Student: The target is a bacterial DNA-binding transcriptional regulator of the ArsR family.

Target sequence: MKDVCEVRCIHEENVNRALLGRTDDGVLEEAAGLLGVISDPTRLKIMDALRLGELCVCDLAAVLGMTISAVSHQLRLLRTARLVRGRRAGKVIFYTIHDEHVEKLMDMALDHCRQRCGE

Starting binder: GPESEERDDRILDEFDRRAEEVETVAEFEALVAEYRPRLDPKNGHAIMFLLFKLDEFIERMAAAANQ

Backbone model:
Amino acid sequence: MKDVCEVRCIHEENVNRALLGRTDDGVLEEAAGLLGVISDPTRLKIMDALRLGELCVCDLAAVLGMTISAVSHQLRLLRTARLVRGRRAGKVIFYTIHDEHVEKLMDMALDHCRQRCGE
Amino acid sequence: GPESEERDDRILDEFDRRAEEVETVAEFEALVAEYRPRLDPKNGHAIMFLLFKLDEFIERMAAAANQ
Repeated sequence: MKDVCEVRCIHEENVNRALLGRTDDGVLEEAAGLLGVISDPTRLKIMDALRLGELCVCDLAAVLGMTISAVSHQLRLLRTARLVRGRRAGKVIFYTIHDEHVEKLMDMALDHCRQRCGE
Repeated sequence: GPESEERDDRILDEFDRRAEEVETVAEFEALVAEYRPRLDPKNGHAIMFLLFKLDEFIERMAAAANQ
């Protein structure tokens, strides 16, 4: 009800600044997809384990107390979303955080949450 | 164990050779379905290798379709 905005009641300078600075919709859609994949606690645990160095599927299963099947499923989702990447070493695949940008995104999210918890 | 891992490595080498002749996602999926049951179900490295190859192929085909 109060949300009816008459044409004359908007703050034109603010609106114009926002319009001129808009990020391309395609980029926003990709970012929403990425953040959607990150929002899962299990996938966050996998990524947290990978922050300190590469791990294979068996390593991750041991660290997280999960089955190889469950970890494999999660790793495939993370890789498709470009949150982790795989390196072939013979018949073993080692995983790392995909790149520096993803690593920083993880760090910032965790730091933000630690502030709430007083850590 | 070591014998099972060596057997699975040979199976994966055979898979790699046949995969070179595959041209479509459907063919690759069928090849994976043929080879997955031949691997020791507890050999996580071998299973992940197979699935990783499938995902790489799917990505290559998707990239080619966007050209």

All structures and binding outcomes here are computational predictions, with no experimental measurements behind them.

The first mutant changes the binder's Leu12 to Met and Met48 to Ser. What do those residues touch, and what happens?

Tutor: Leu12, in helix 1, rests against the target's Lys91. Met48, in helix 3, nestles among the target's Val57, Ser72, Leu75, Ile93 and Tyr95. The calculation strongly disfavors this mutant and cannot place it reliably on the target. Serine probably leaves that largely hydrophobic patch unfilled, though either change could be responsible.

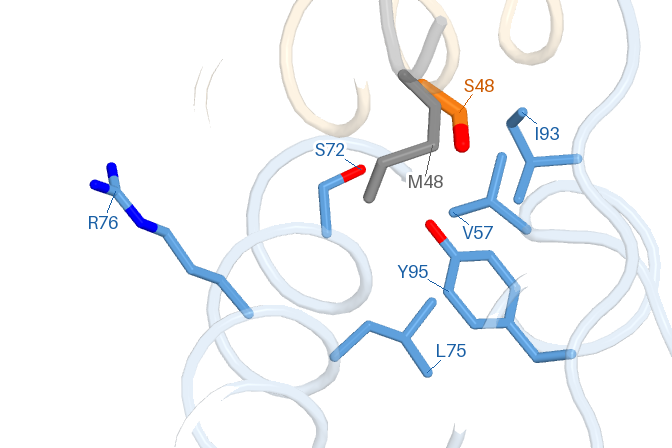
Met48 to Ser near the target's Val57, Leu75, Ile93 and Tyr95, with the old side chain gray, the new one orange and target residues blue. In every panel, a dashed line is a polar contact in that particular model; the text counts only contacts that most of the models share.

Student: What about Asp13 to His?

Tutor: Asp13, in helix 1, forms a salt bridge with the target's Lys91. This change is heavily disfavored, and no dependable binding arrangement emerges. Histidine cannot supply a negative charge, so the lost pairing is the likely cause.

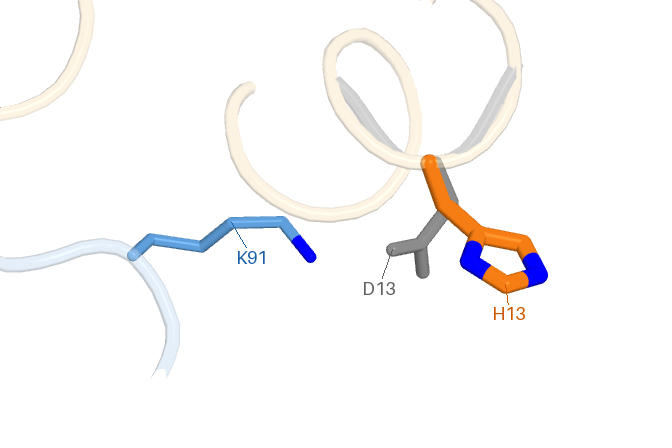
Asp13 to His, overlaid on the earlier pose beside the target's Lys91.

Student: And Asp9 to Ala with Met48 to Leu?

Tutor: Asp9, also in helix 1, only grazes the target's Lys91, while Met48 fills the hydrophobic patch. The calculation strongly disfavors the pair, leaving its position uncertain. Leucine is hydrophobic too, but its branched shape may fit less well than flexible methionine. The alanine could also contribute.

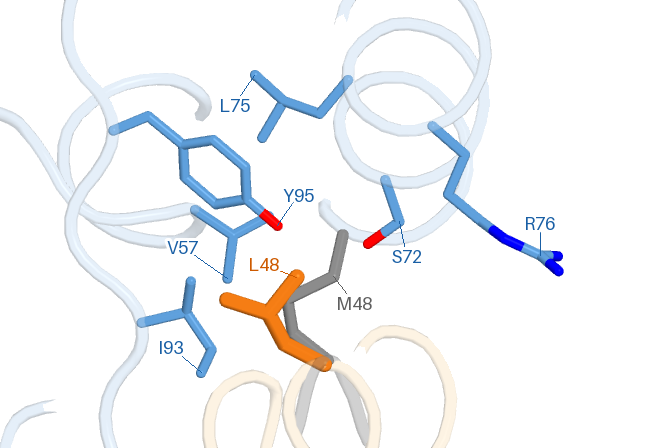
Met48 to Leu, overlaid on the earlier pose near the target's Val57, Leu75, Ile93 and Tyr95.

Student: How does Asp9 to Ser with Asp16 to Glu fare?

Tutor: Both helix 1 aspartates make only glancing contact with the target's Lys91. This mutant is favored by the calculation and becomes the baseline, the design that further changes build on. Ser9 still just brushes Lys91, but Glu16 forms salt bridges with the target's Arg88 and Lys91, while the binder's Phe52 loses contact with Arg88. Glutamate's extra carbon plausibly brings its charge within reach, although the serine's share is unknown.

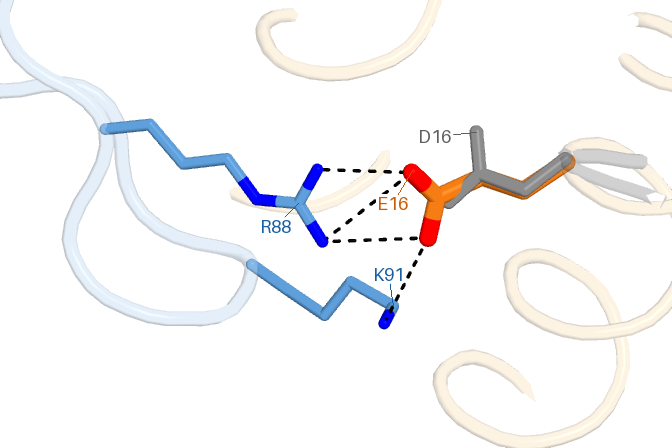
Asp16 to Glu beside the target's Arg88 and Lys91.

Student: What does Leu12 to Asn do?

Tutor: Leu12 lies against the target's Lys91. The change is sharply disfavored, with no trustworthy placement of the binder. Lysine has a long hydrocarbon stem beneath its charged tip, and leucine probably covers it in a way that polar asparagine cannot.

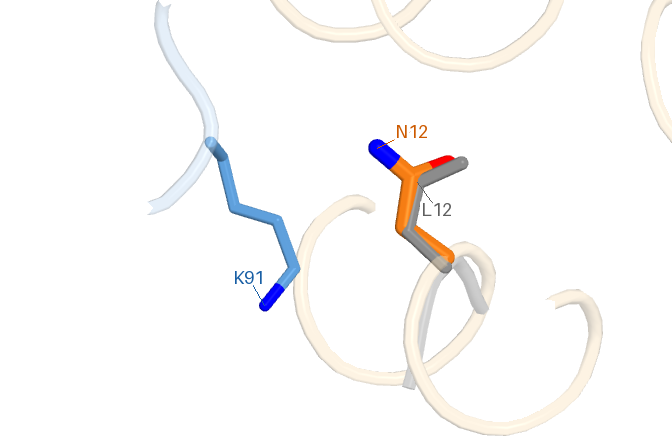
Leu12 to Asn beside the target's Lys91.

Student: Suppose Glu16 goes to Met and Glu59 to Gln.

Tutor: Glu16 pairs with the target's Arg88 and Lys91, and Glu59, in helix 3, with its Arg79. The calculation comes out strongly against this mutant and finds no convincing complex. Both replacements are uncharged, which presumably costs salt bridges in separate parts of the interface.

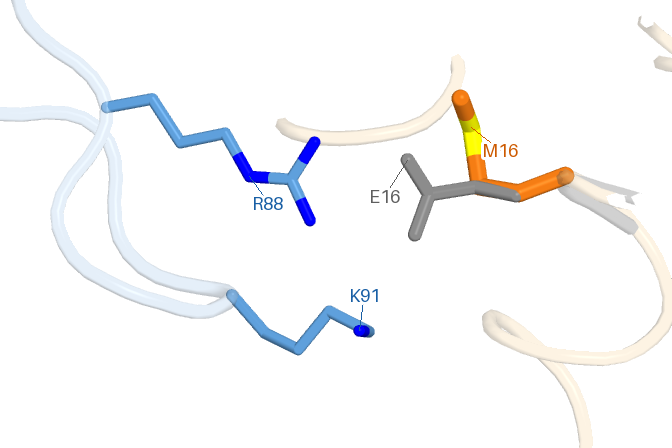
Glu16 to Met, overlaid on the earlier pose near the target's Arg88 and Lys91.

Student: What about Glu16 to Arg with Asp55 to Phe?

Tutor: Glu16 bridges to the target's Arg88 and Lys91, and Asp55, in helix 3, to its Arg76. This combination is strongly disfavored, and its docking is unresolved. Arginine would bring positive charge to an already positive spot, and phenylalanine cannot form a salt bridge. Either might be enough to explain the result.

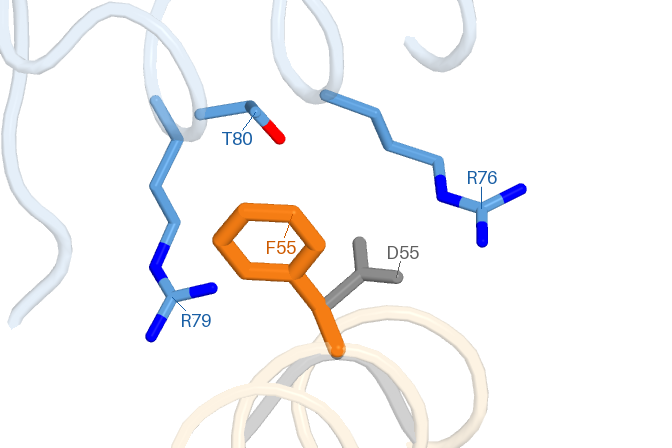
Asp55 to Phe, overlaid on the earlier pose near the target's Arg76 and Arg79.

Student: And if Phe52 and Asp55 both change to Leu?

Tutor: Phe52, in helix 3, sits against the target's Arg79, Gly86 and Ile93, and Asp55 pairs with its Arg76. The calculation disfavors this by a wide margin, without settling on a binding mode. Losing a broad aromatic face and losing a negative charge are both plausible causes.

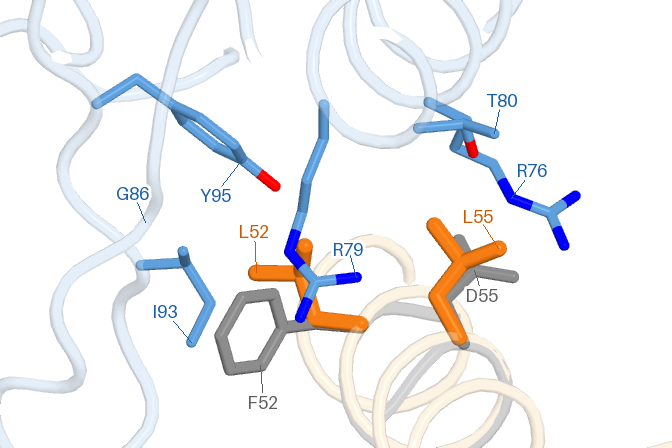
Phe52 to Leu and Asp55 to Leu, overlaid on the earlier pose near the target's Arg76, Arg79, Gly86 and Ile93.

Student: How about Asp55 to Gln with Glu59 to Trp?

Tutor: These acids sit a helical turn apart, pairing with the target's Arg76 and Arg79 respectively. The mutant is heavily disfavored and cannot be positioned with confidence. Glutamine can hydrogen bond and tryptophan can stack on arginine, but apparently the combination is no substitute for opposite charges.

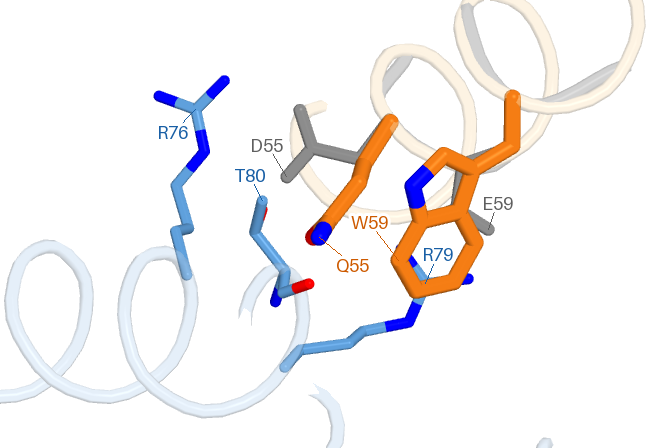
Asp55 to Gln and Glu59 to Trp, overlaid on the earlier pose near the target's Arg76 and Arg79.

Student: What happens with Ser9 to Asn and Glu59 to Asp?

Tutor: Ser9 skims the target's Lys91, and Glu59 has its salt bridge to Arg79. The calculation favors this pair, so both changes enter the baseline. Asn9 makes fuller contact with Lys91, and Asp59 keeps the bridge despite being shorter. The gain could come from the added packing, a better-placed charge, or both.

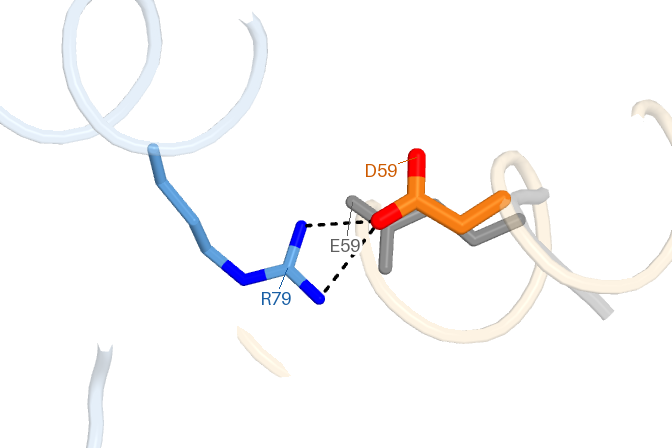
Glu59 to Asp beside the target's Arg79.

Student: What of Lys53 to Glu with Glu56 to His?

Tutor: Both are in helix 3. Lys53 lies near the target's Arg88, a like charge. Glu56, which paired with Arg88 in the starting design, now only brushes the target's Arg79. The mutant is disfavored, so the baseline stays. Yet Glu53 forms a salt bridge with Arg88, His56 still grazes Arg79, and the binder's Met48 regains contact with the target's Ile93. These contacts do not explain the decline, and they show that an added salt bridge need not mean a better design.

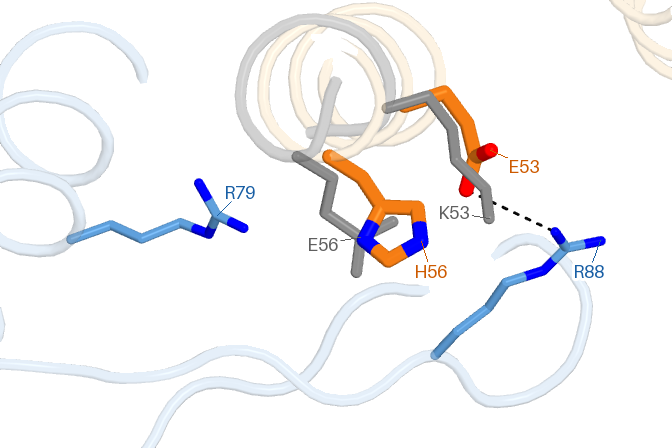
Lys53 to Glu and Glu56 to His near the target's Arg79 and Arg88.

Student: How does His45 to Asn fare?

Tutor: His45, in helix 3, touches the target's Cys56, Cys58 and Val92. Asparagine is favored by the calculation and is carried into the baseline. It keeps Cys56 and Val92 but lets go of Cys58, while the binder's Met48 recovers contact with the target's Leu75. The smaller side chain may let the helix seat more comfortably.

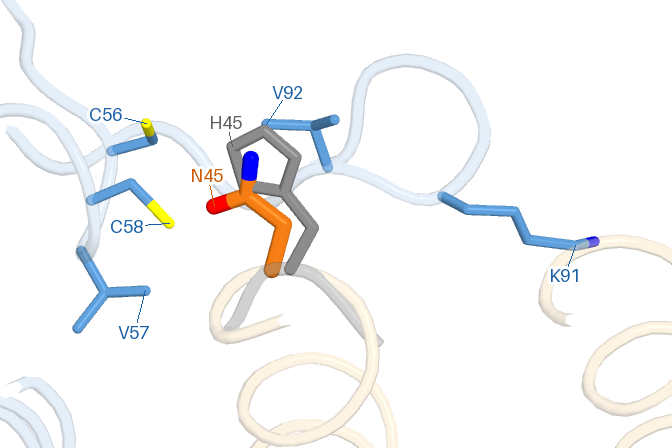
His45 to Asn near the target's Cys56, Cys58 and Val92.

Student: And Glu3 to Lys with Glu56 to Leu?

Tutor: Glu3, in helix 1, has no lasting contact with the target, and Glu56 just brushes its Arg79. The calculation is essentially indifferent, and the baseline is kept. Lys3 likewise makes no steady contact, and Leu56 grazes Arg79. These acids seem dispensable, probably because neither is in a salt bridge with the target.

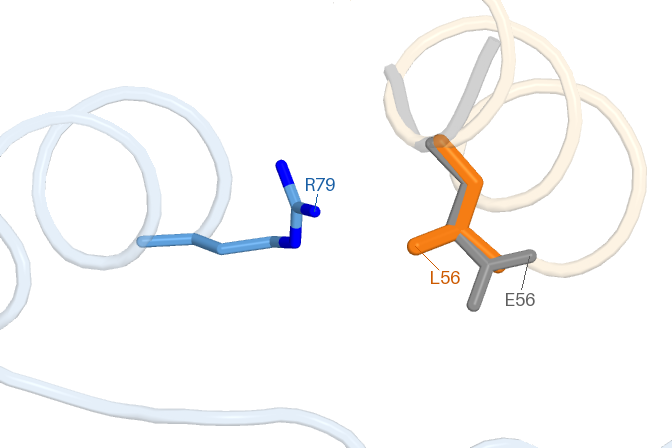
Glu56 to Leu beside the target's Arg79.

Student: What about Glu16 to Gln with Phe49 to Leu?

Tutor: Both meet the target's Arg88 and Lys91, Glu16 through salt bridges and Phe49, from helix 3, through packing. This mutant is strongly disfavored, with no reliable fit to the target. Glutamine keeps the length without the charge, and leucine keeps the hydrophobicity without the ring, so both kinds of contact may suffer.

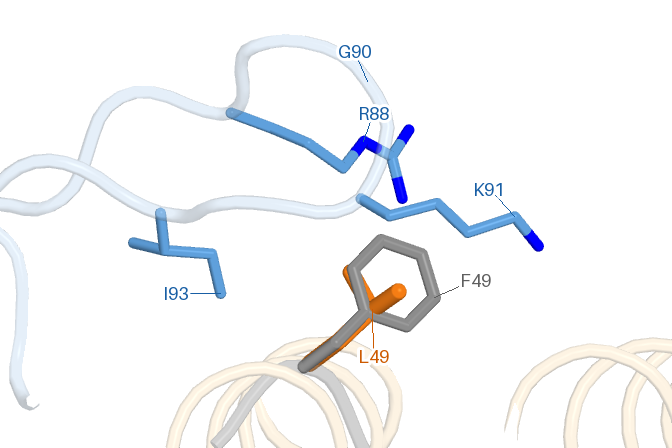
Phe49 to Leu near the target's Arg88 and Lys91.

Student: Suppose Phe49 goes to Thr and Leu54 to Ile.

Tutor: Phe49 leans on the target's Arg88 and Lys91, while Leu54, in the same helix, hardly reaches its Arg76. The calculation heavily disfavors the pair and leaves the complex ill defined. Threonine is probably too small to replace the ring. Both new residues also branch close to the backbone, which tends to suit helices less well.

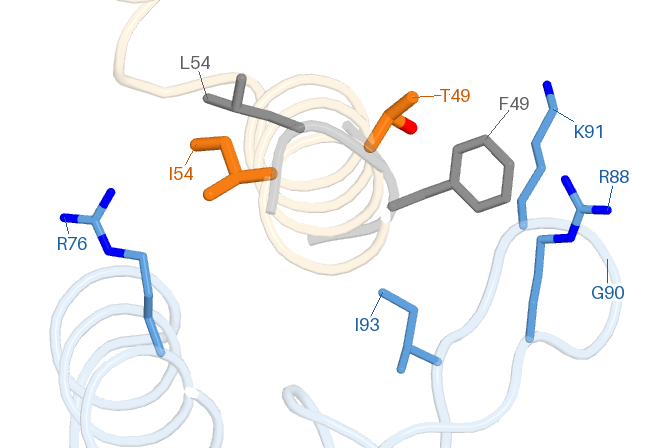
Phe49 to Thr and Leu54 to Ile near the target's Arg76, Arg88 and Lys91.

Student: How does Glu16 to Gln do alongside Asp55 to Tyr?

Tutor: Glu16 pairs with the target's Arg88 and Lys91, and Asp55 with its Arg76. The result is strongly disfavored, and the binder's placement is doubtful. Both replacements can hydrogen bond but are neutral, which suggests that polarity is not enough at one or both positions.

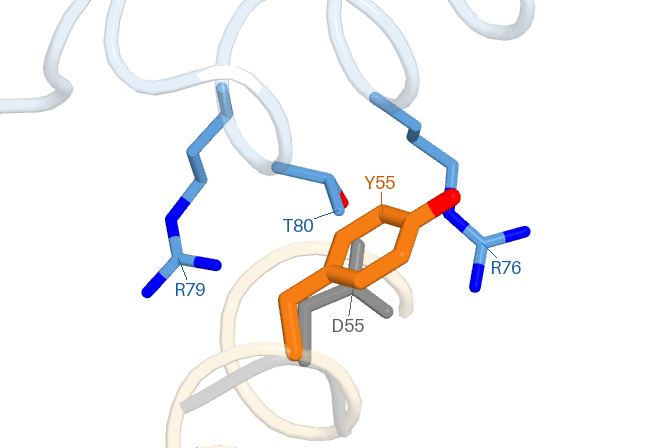
Asp55 to Tyr, overlaid on the earlier pose near the target's Arg76 and Arg79.

Student: And Leu12 to Tyr with Asp13 to His?

Tutor: These neighbors hold the target's Lys91, one by packing and the other by charge. They are sharply disfavored together, yielding no credible docked structure. His13 was already very costly alone, so this says little about tyrosine beyond its failure to compensate.

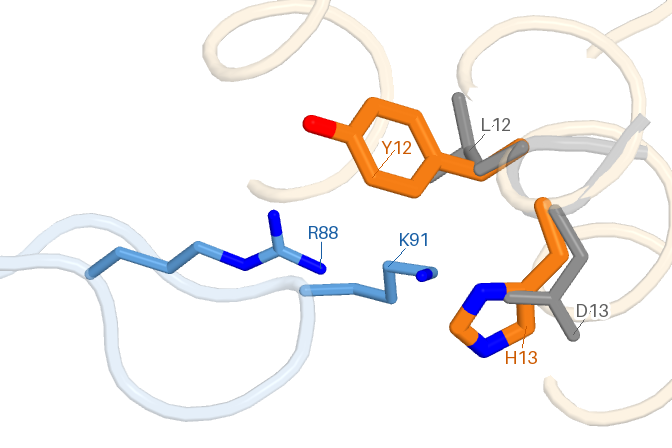
Leu12 to Tyr and Asp13 to His, overlaid on the earlier pose near the target's Arg88 and Lys91.

Student: What happens with Glu16 to His and Leu54 to Val?

Tutor: Glu16 bridges to the target's Arg88 and Lys91, and Leu54 lightly touches its Arg76. The calculation strongly disfavors this mutant and cannot locate it dependably. Lost charge is the likelier cause, since every mutant lacking an acid at position 16 fares similarly. Each carries another change, though, and here valine could weaken helix 3.

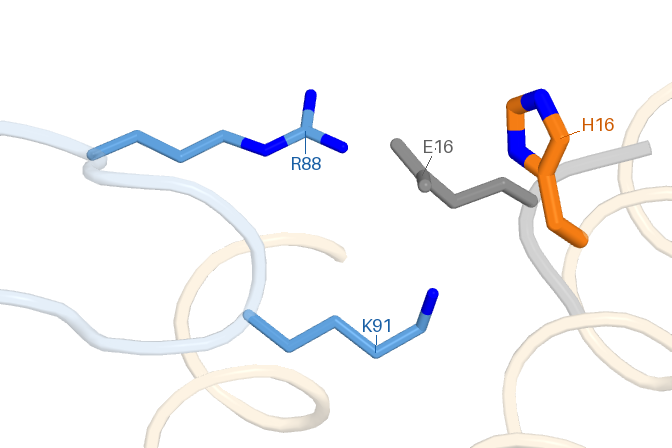
Glu16 to His beside the target's Arg88 and Lys91.

Student: What does Phe52 to Tyr do?

Tutor: Phe52 rests on the target's Arg79, Gly86 and Ile93. Tyrosine is neither favored nor disfavored to any real degree, so phenylalanine stays. Tyr52 keeps those contacts and adds a hydrogen bond to the Gly86 backbone. The shared ring seems to do the work, and the new bond may merely repay the cost of taking the hydroxyl out of water.

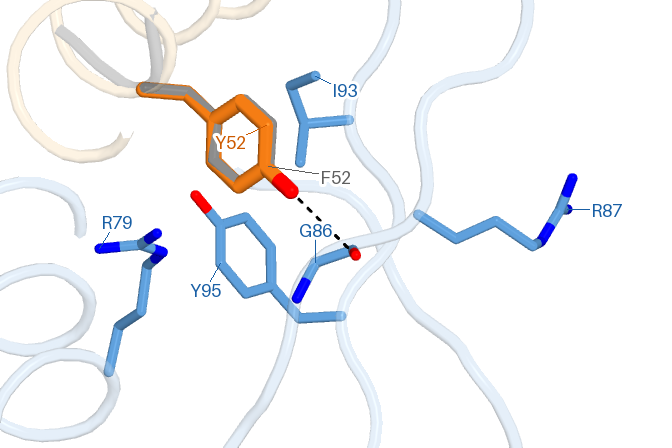
Phe52 to Tyr near the target's Arg79, Gly86 and Ile93.

Student: Which design comes out best overall?

Tutor: The baseline carrying Asp9 to Asn, Asp16 to Glu, His45 to Asn and Glu59 to Asp. The calculation strongly favors it over the start and predicts its interface with confidence.

Final binder: GPESEERDNRILDEFERRAEEVETVAEFEALVAEYRPRLDPKNGNAIMFLLFKLDEFIDRMAAAANQ

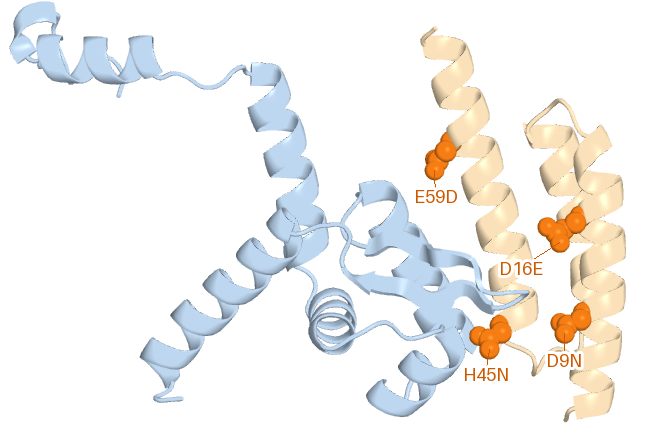
The whole final complex, with the target pale blue, the binder pale orange and side chains that differ from the start as orange spheres.

Student: So what does this target want from a binder?

Tutor: The predictions favor acids facing its positive side chains, with close packing in between. On binder helix 1, Asp13 and Glu16 pair with the target's Lys91, Glu16 also reaches its Arg88, and Leu12 and Asn9 lie against that lysine. On binder helix 3, Asp55 and an acid at 59 meet the target's Arg76 and Arg79.

For packing, they favor flexible, hydrophobic Met48 in the patch around the target's Val57, Leu75, Ile93 and Tyr95, along with the binder's Phe49 and an aromatic ring at 52. The binder's Leu51 also rests on the target's Arg76, though it is never varied. At binder position 45, compact asparagine is preferred to histidine, while positions 3 and 56 appear tolerant.

The predictions argue against neutralizing the bridging acids, putting a small polar residue at 12, or replacing Met48 and the aromatic rings with smaller or branched side chains. The warnings about Asp13 and Leu12 are the firmest, because they rest on single changes, while the others are inferred from paired ones.